The site on 3-oxoadipate enol-lactonase posed a problem of building an interface from mostly small side chains. Its helices and loops offered largely alanine, proline and threonine, which have little surface to bury, interspersed with larger or charged residues such as tryptophan, isoleucine, lysine and aspartate. All structures and binding effects described here were computed, and none was measured.

The target sequence was: MILNHRFDGPPDAPVVVLGPSLGTTLGLWEPQLPALTAAWRVLRYDLPGHGGSPAASGLTRDLTVDDLAGAVLALLDRHGVQAAAYAGVSLGGAVGTALALRAPDRIASLILCCTSARFGTAESWRERAALVRAEGTKPLAEATRGRWFTPGFPDAERYLDMLRGVDPEGYAACCDALAVFDVRDRLGEIRAPALVIAGADDPATPPSHAEVLAGGIPEAALLVVPGAAHLATAERPDVATAAITKHLTIRWRTA

The starting design, a 94-residue minibinder, was: SEEEIKEEIIKRLGEILETSDKKEKKKLIKELAEYIKKNLTEEEADKLFIKMLLNPKLRKIIRKFIFNKVKLGNKKSMLEVLKEFLKIAEKAYK

Structure prediction before any mutation:
């Protein structure tokens, strides 16, 4: 599996990988790019069937978050990147914890935004996968708007257009991956220094989930962002960008 | 005046980079280090670093600093990062 991706920033700088949320493209991270590309080589990727990544045609129905972590490692290997920092939102955050567990020597710094060690119930994810397989992603827009943003966020349609463009099998395969993801008992194995970011108003992965991550990961800090829901990096980009750049600068484990 | 403090620090960093005399550069760095210590909190240091990242004149040296920092390991605070950055700025014209 070769995911669509792009590099931005100086080609000889240390690499930061940015993982997107379910239903979004690598464009989710645009607000962070000016600061990050000033000093880091930024690698953004698209989830299967999202943005420019191939549709889920031929994917097994047994896609896991670990399979997605493997695809990210393959991108790092393809481009000769031995170690990188990783920041991810929601499903992209789950990929980050999986990377840090599977390949600890490859992840020098970890940033976990609006994410969890365990997402809801397997049944609820399989129900969403079935709905999307039957009807596509467009019927999800109103419920997703309410999860992604507080009522006052003015640019929600820009991000909902990303959702509407997702291939139904790609979205559903990612739901299946989330249905079985649970690393609550393994957080103590993460060696990377971590920053956990939560939206104060996030109904999907509320701050209590971020507290589990920050409490379980040995070297972790927690930031709860006022006035933000599930896409906090887009809703409060000033707060998120400052915290991310600080963490990347002061908390970067070397081999 | 938080903004004025950040602008003054960026101005002095620029002067340090343009100074070729080693004795004068070392004096300017010492004076700037004292100014930062006296006037800048940790939160203000965080915001200053973003402003430095976006400054075109400082960008080349910040990129070099970030590359060297990866090799040197973790730091404890943004004020410590600024202190290390001043050491690199002292050497920047060579």
């Amino acid at each position: 599996m070769i995911l669509n991706h792009r590099f931005d920033g100086p080609p000889d700088a240390p690499v930061v990988v940015l993982g997107p949320s379910l239903g979004t493209t690598l464009g989710l991270w645009e607000p962070q790019l000016p600061a990050l590309t000033a000093a880091w080589r930024v690698l953004r990727y698209d989830l299967p069937g999202h943005g420019g990544s191939p549709a889920a045609s031929g994917l097994t129905r047994d896609l896991t978050v670990d399979d997605l972590a493997g695809a990210v490692l393959a991108l790092l290997d393809r481009h000769g990147v031995q170690a990188a920092a990783y920041a991810g939102v929601s499903l992209g955050g789950a990929v980050g914890t999986a990377l840090a567990l599977r390949a600890p020597d490859r992840i020098a710094s970890l940033i976990l935004c609006c994410t969890s060690a365990r997402f809801g119930t397997a049944e609820s994810w399989r129900e969403r996968a079935a709905l999307v397989r039957a009807e596509g992603t467009k019927p999800l827009a109103e419920a997703t708007r309410g999860r992604w943003f507080t009522p006052g966020f003015p640019d929600a349609e820009r991000y909902l257009d990303m959702l509407r463009g997702v291939d139904p099998e790609g979205y559903a395969a990612c739901c299946d991956a989330l249905a079985v993801f649970d690393v609550r008992d393994r957080l103590g194995e993460i060696r990377a220094p971590a920053l956990v970011i939560a939206g104060a108003d996030d109904p999907a992965t509320p701050p209590s989930h971020a507290e589990v991550l920050a409490g379980g990961i040995p070297e972790a800090a927690l930031l709860v962002v006022p006035g933000a829901a599930h896409l906090a990096t887009a809703e409060r980009p000033d707060v998120a960008t400052a915290a991310i750049t600080k963490h990347l600068t002061i908390r970067w484990r070397t081999a | 005046s938080e903004e004025e403090i950040k602008e003054e620090i960026i101005k002095r960093l620029g002067e340090i980079l343009e100074t070729s005399d080693k004795k004068e550069k070392k004096k300017l760095i010492k004076e700037l280090a004292e100014y930062i210590k006296k006037n800048l909190t940790e939160e203000e240091a965080d915001k200053l670093f973003i402003k430095m990242l976006l400054n075109p004149k400082l960008r080349k040296i910040i990129r070099k600093f970030i590359f060297n920092k990866v090799k040197l390991g973790n730091k404890k605070s943004m004020l410590e990062v600024l202190k290390e950055f001043l050491k690199i700025a002292e050497k920047a014209y060579k």

In the starting model, the binder's third helix laid Phe49, Ile50, Leu53 and Leu54 against the target, while its Asp46 formed a salt bridge with target Lys246. Binder Arg63 contributed from the fourth helix, Lys75 from a loop, and Met78 and Val81 from the fifth helix. Each candidate carried one substitution and was compared with the current lead, initially this starting design.

## Candidate 1: Arg63Asn

Arg63Asn made the modelled interaction much weaker. In the binder's fourth helix, Arg63 had rested against target Pro10 and Ala39. With asparagine, the binder could not be placed reliably, so no new contacts could be assigned. Arginine carries its charged group on a long hydrocarbon stem that can lie against nonpolar residues, and the short, polar asparagine probably offered neither that reach nor that surface.

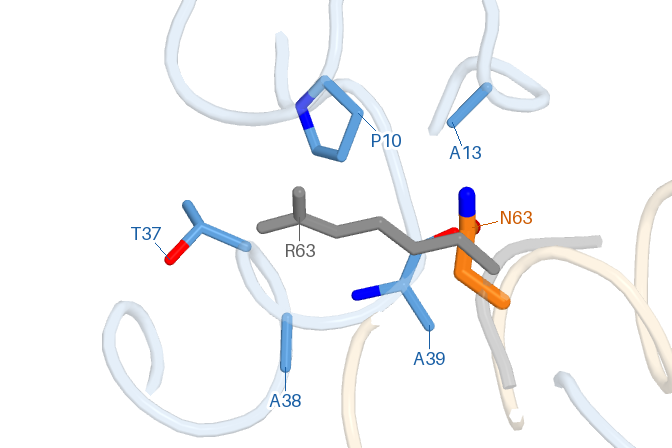
Arg63Asn is shown near target Pro10, Ala38 and Ala39, with the old side chain in gray, the new one in orange and target residues in blue. The close-ups each come from a single predicted structure, whose polar contacts are dashed; the discussion ignores those that don't recur across predictions.

## Candidate 2: Lys75Pro

With Lys75Pro, computed binding went up. Lys75, in a binder loop, had formed a backbone-to-backbone hydrogen bond with target Ile250. Proline made a side-chain contact with Ile250 instead, and binder Ile50 gained a contact with target Thr241. The nonpolar ring suited an isoleucine neighbor and may also have stiffened the loop, apparently outweighing the lost hydrogen bond. This candidate became the current lead.

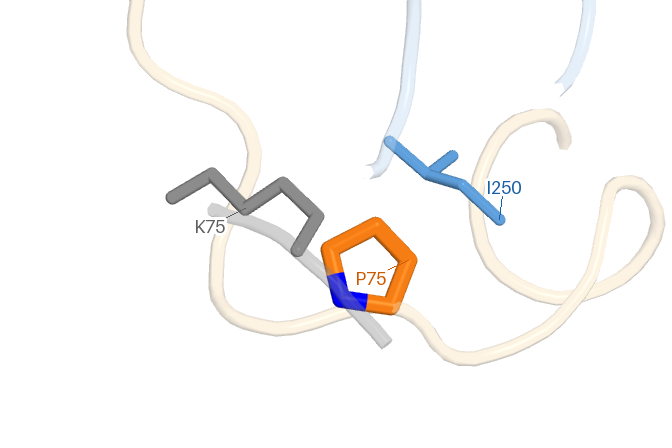
Lys75Pro is shown beside target Ile250.

## Candidate 3: Ile50Arg

Ile50Arg was predicted to destabilize the complex severely. From the binder's third helix, Ile50 had lain against Thr241, Ala242 and Thr245 on a target helix, whereas the arginine variant had no dependable bound arrangement. The methyl groups of these target residues suit a compact hydrocarbon partner. Arginine was probably too long for the space, and its charge would have been costly to bury.

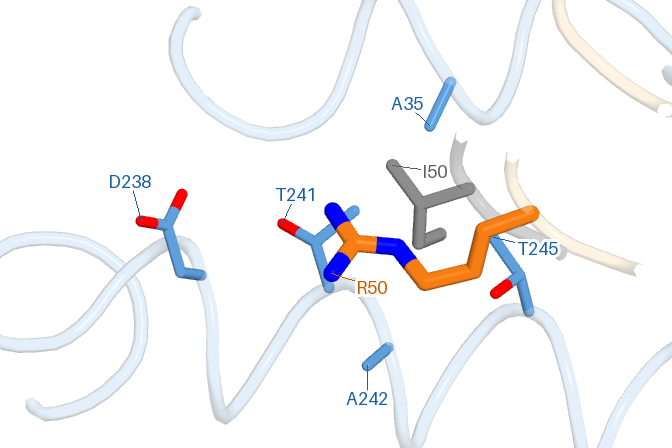
Ile50Arg is shown with target Thr241, Ala242 and Thr245, along with Ala35 and Asp238.

## Candidate 4: Leu53Ala

Leu53Ala came out far behind in the prediction. Leu53, about a turn along the binder helix from Ile50, had spanned target Ala38 and Thr245, which belong to separate helices. The alanine variant did not settle into a clear position on the target. A lone methyl group probably could not bridge these small residues and left a gap in the nonpolar contact.

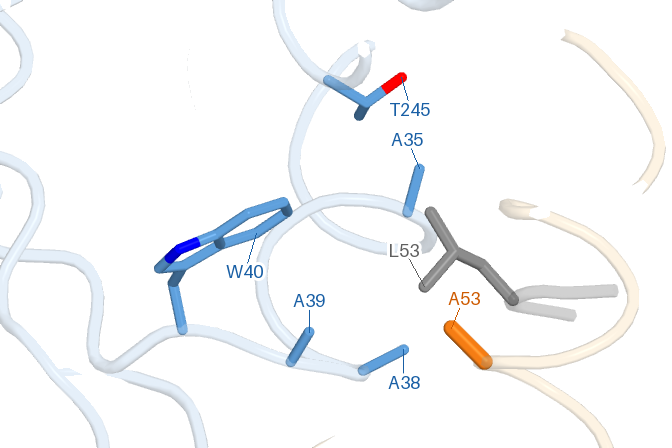
Leu53Ala is shown among target Ala35, Ala38, Ala39, Trp40 and Thr245.

## Candidate 5: Leu53Phe

Computed binding fell sharply with Leu53Phe. The leucine's contacts with target Ala38 and Thr245 gave way to a complex too uncertain to interpret. Phenylalanine kept the position hydrophobic, but its ring is larger, flatter and more rigid. Together with the alanine result, this suggested that the space required a particular size and shape.

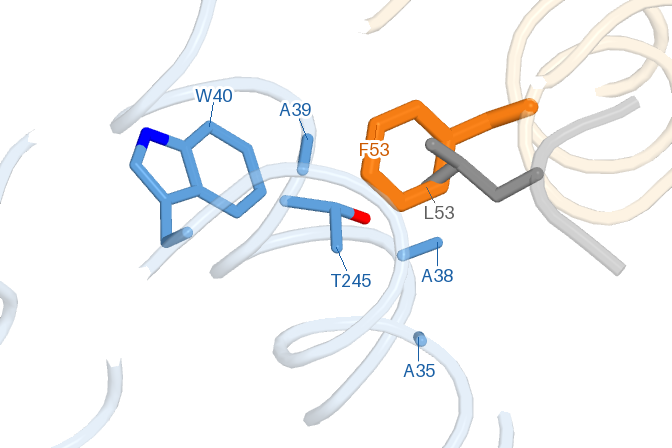
Leu53Phe is shown near target Ala38, Trp40 and Thr245.

## Candidate 6: Ser77Thr

Ser77Thr left the modelled interaction essentially unchanged. In its binder loop, Ser77 had only grazed target Ile250, and threonine brushed both Ile250 and Lys246. Elsewhere, binder Phe67 replaced Ile66 against target Pro14, and binder Pro75 lost its contact with Ile250. An extra methyl group at the rim of the interface evidently mattered little. The current lead kept its serine.

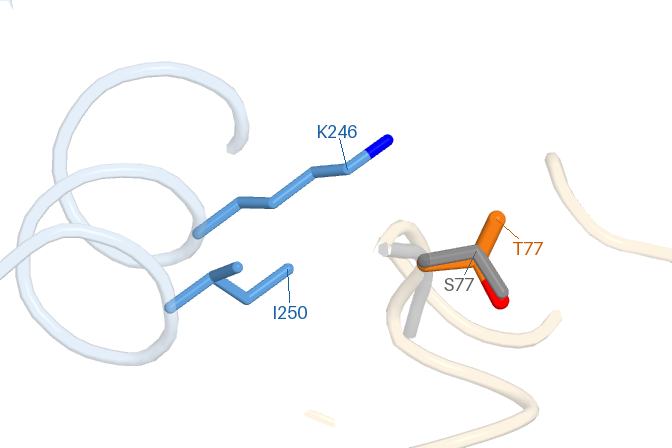
Ser77Thr is shown next to target Lys246 and Ile250.

## Candidate 7: Arg63Tyr

The modelled interaction became far weaker with Arg63Tyr. In the current lead, binder Arg63 lay against target Pro10 and Ala38 and hydrogen-bonded to the Ala38 backbone. No trustworthy placement emerged for the tyrosine variant. Although tyrosine has both nonpolar surface and a hydrogen-bond donor, its rigid ring probably could not position them as the flexible arginine had.

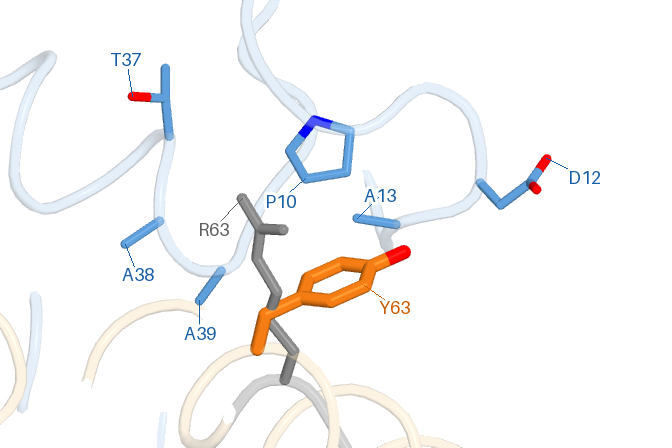
Arg63Tyr is shown near target Pro10, Asp12, Ala38 and Ala39.

## Candidate 8: Arg63Met

Arg63Met put the candidate far behind the current lead in the prediction. The arginine's contacts with target Pro10 and Ala38 could not be compared with new ones, because the binder's position became uncertain. Methionine resembles the flexible stem of arginine but has no charge and cannot donate a side-chain hydrogen bond to the Ala38 backbone. The result suggested that the stem alone was insufficient and that the guanidinium tip also contributed.

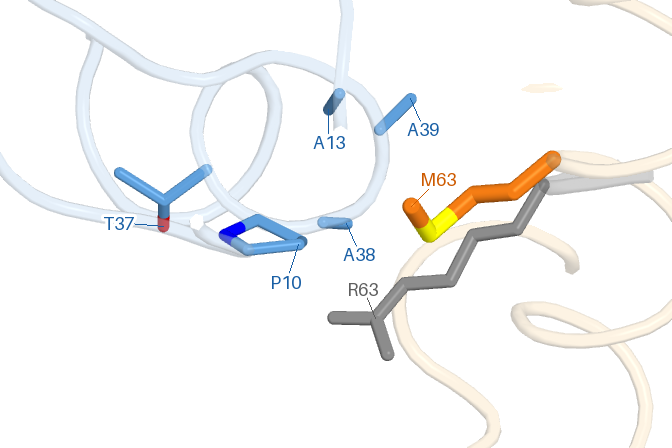
Arg63Met is shown with target Pro10, Ala13, Ala38 and Ala39.

## Candidate 9: Leu53Glu

Leu53Glu caused a large drop in computed binding. Where binder Leu53 had joined target Ala38 and Thr245, glutamate yielded no well-defined complex. Its size is close to that of leucine, but its carboxylate would have had to shed water in largely nonpolar surroundings. The variants at this position thus pointed to a need for both medium size and hydrocarbon character.

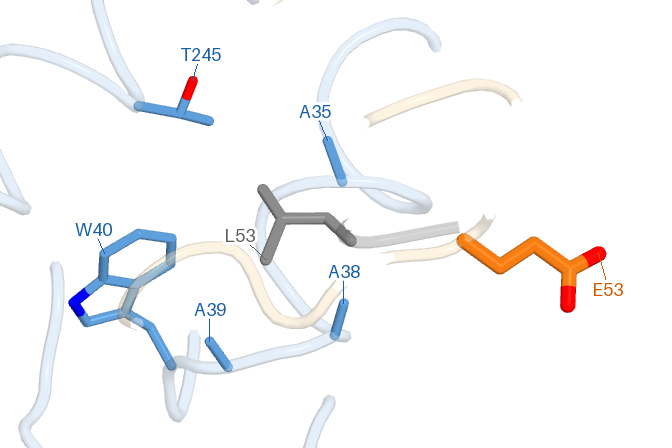
Leu53Glu is shown near target Ala38 and Thr245, with the variant laid onto the earlier design's pose.

## Candidate 10: Val70Ala

Val70Ala made the modelled interaction much stronger. Neither valine nor alanine at this binder loop position touched the target consistently, but contacts shifted elsewhere. Binder Phe67 gained target Pro14 and Trp40, and binder Ile50 gained target Ala35. Meanwhile, binder Phe49 lost target Thr249, Leu53 lost Ala38, and Ile66 lost Pro14.

The smaller side chain may have let the adjoining fourth helix settle differently, bringing the Phe67 ring against the target's proline and tryptophan rings. The contacts alone did not explain the size of the gain. This candidate became the current lead, carrying Lys75Pro and Val70Ala.

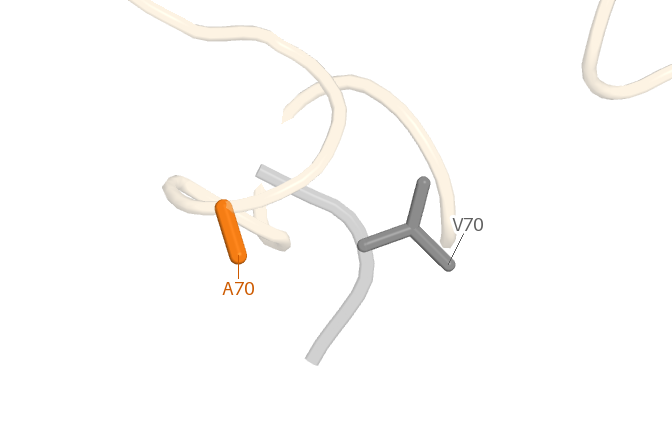
Val70Ala is shown with the old binder laid onto the new pose and no target residue close enough to be drawn.

## Candidate 11: Ile66Val

Ile66Val was predicted to destabilize the complex greatly. In the binder's fourth helix, Ile66 had contacted target Trp40 and Thr249. Valine kept Trp40 but met Pro14 and Ala39 instead of Thr249. Binder Arg63 and Phe67 both lost target Ala39, and Ile50 lost Ala35, although Leu53 gained Ala38 and Thr245. Isoleucine's extra carbon may have been needed to reach Thr249 and hold the helix where its other side chains fitted best.

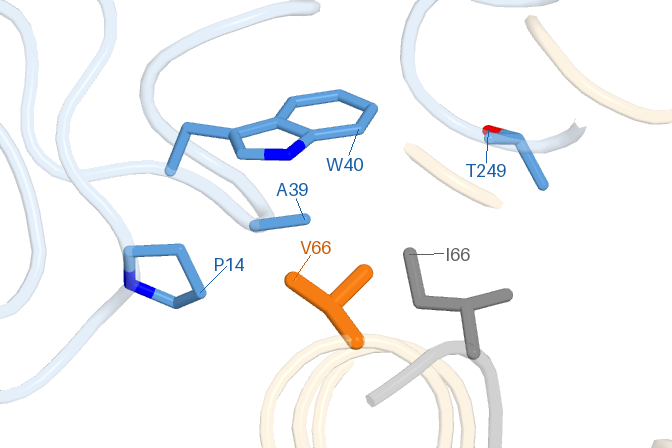
Ile66Val is shown among target Pro14, Ala39, Trp40 and Thr249.

## Candidate 12: Phe67Leu

With Phe67Leu, computed binding went down steeply. The phenylalanine on the binder's fourth helix had covered target Pro14, Ala39 and Trp40, whereas leucine reached only Pro14. Binder Ile66 also lost target Thr249 and Ile50 lost Ala35, while Leu53 gained Ala38 and Thr245. Aromatic rings pair well with proline and tryptophan, and the smaller, branched leucine probably could not cover the same patch.

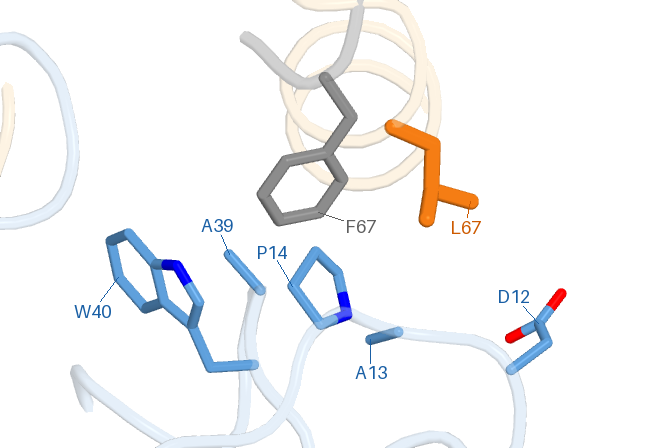
Phe67Leu is shown near target Pro14, Ala39 and Trp40.

## Candidate 13: Ile50Val

Ile50Val came out ahead in the prediction. Binder Ile50 had touched target Ala35, Ala242 and Thr245, while valine sat against Thr241 and Ala242. Its binder neighbors recovered contacts, Phe49 with target Thr249 and Leu53 with Ala38 and Thr245.

The shorter side chain may have allowed the third helix to seat more evenly, consistent with a tight, nonpolar space that had not accommodated arginine. Leu53 had gained the same contacts in candidates 11 and 12, however, so those alone did not account for the outcome. This candidate became the current lead.

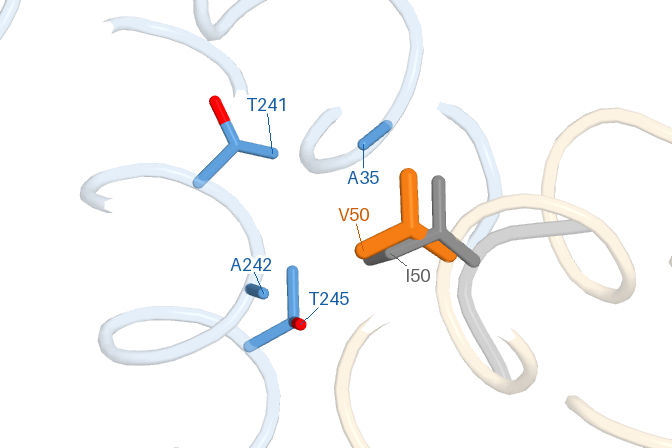
Ile50Val is shown with target Ala35, Thr241, Ala242 and Thr245.

## Candidate 14: Arg63Met

Arg63Met, now in a binder that also carried Val70Ala and Ile50Val, weakened the modelled interaction. Binder Arg63 had contacted target Pro10 and Ala39, and methionine retained only Ala39. Binder Phe49 lost target Thr245, Leu53 lost Ala38, and Ile66 lost Trp40.

The penalty was smaller than in candidate 8 and the binder kept a defined position, perhaps because the rest of the interface now gave more support. Arginine was preferred even though this lead showed no hydrogen bond to Ala38, suggesting that its reach toward Pro10 also mattered.

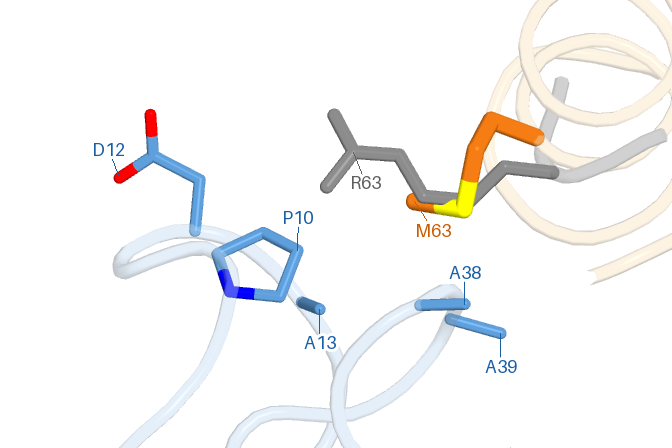
Arg63Met is shown near target Pro10, Asp12, Ala38 and Ala39.

## The resulting design

Candidate 13 was the best overall, combining Ile50Val, Val70Ala and Lys75Pro. Its computed binding was far stronger than that of the starting design, and its interface was predicted with confidence.

Its sequence was: SEEEIKEEIIKRLGEILETSDKKEKKKLIKELAEYIKKNLTEEEADKLFVKMLLNPKLRKIIRKFIFNKAKLGNPKSMLEVLKEFLKIAEKAYK

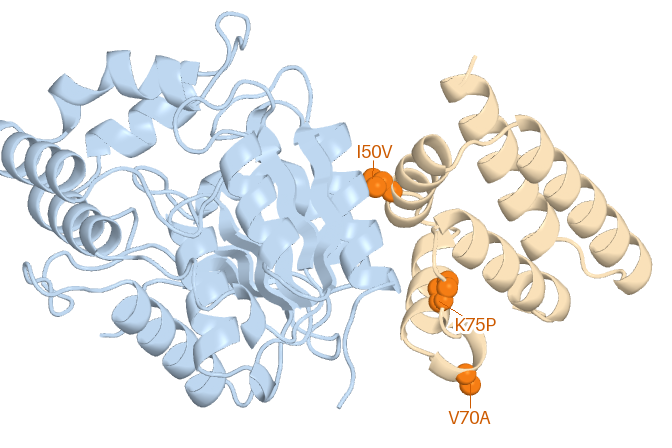
The whole final complex is shown with the target in pale blue, the binder in pale orange and the side chains changed by Ile50Val, Val70Ala and Lys75Pro as orange spheres.

## What the predictions favored

The predictions favored closely fitted nonpolar side chains on the binder's third and fourth helices. Position 50 did best with a compact valine against target Thr241 and Ala242, and position 53 with leucine between Ala38 and Thr245. Position 66 favored isoleucine, spanning target Trp40 and Thr249, and position 67 an aromatic ring over Pro14, Ala39 and Trp40. At position 63, the long, flexible, charged arginine beside target Pro10 and Ala39 was preferred to every replacement tried.

In the binder's loop positions, the predictions favored proline at 75, against target Ile250, and a small alanine at 70, which acted without steady target contact. Serine and threonine were about equivalent at 77. The Asp46 salt bridge to target Lys246 and contacts from binder Phe49, Leu54, Arg59 and Met78 completed the modelled interface, but these positions were never varied.

The changes to avoid, according to the predictions, were introducing charge at 50 or 53, shrinking or enlarging Leu53, shortening Ile66, removing the ring of Phe67 and replacing Arg63.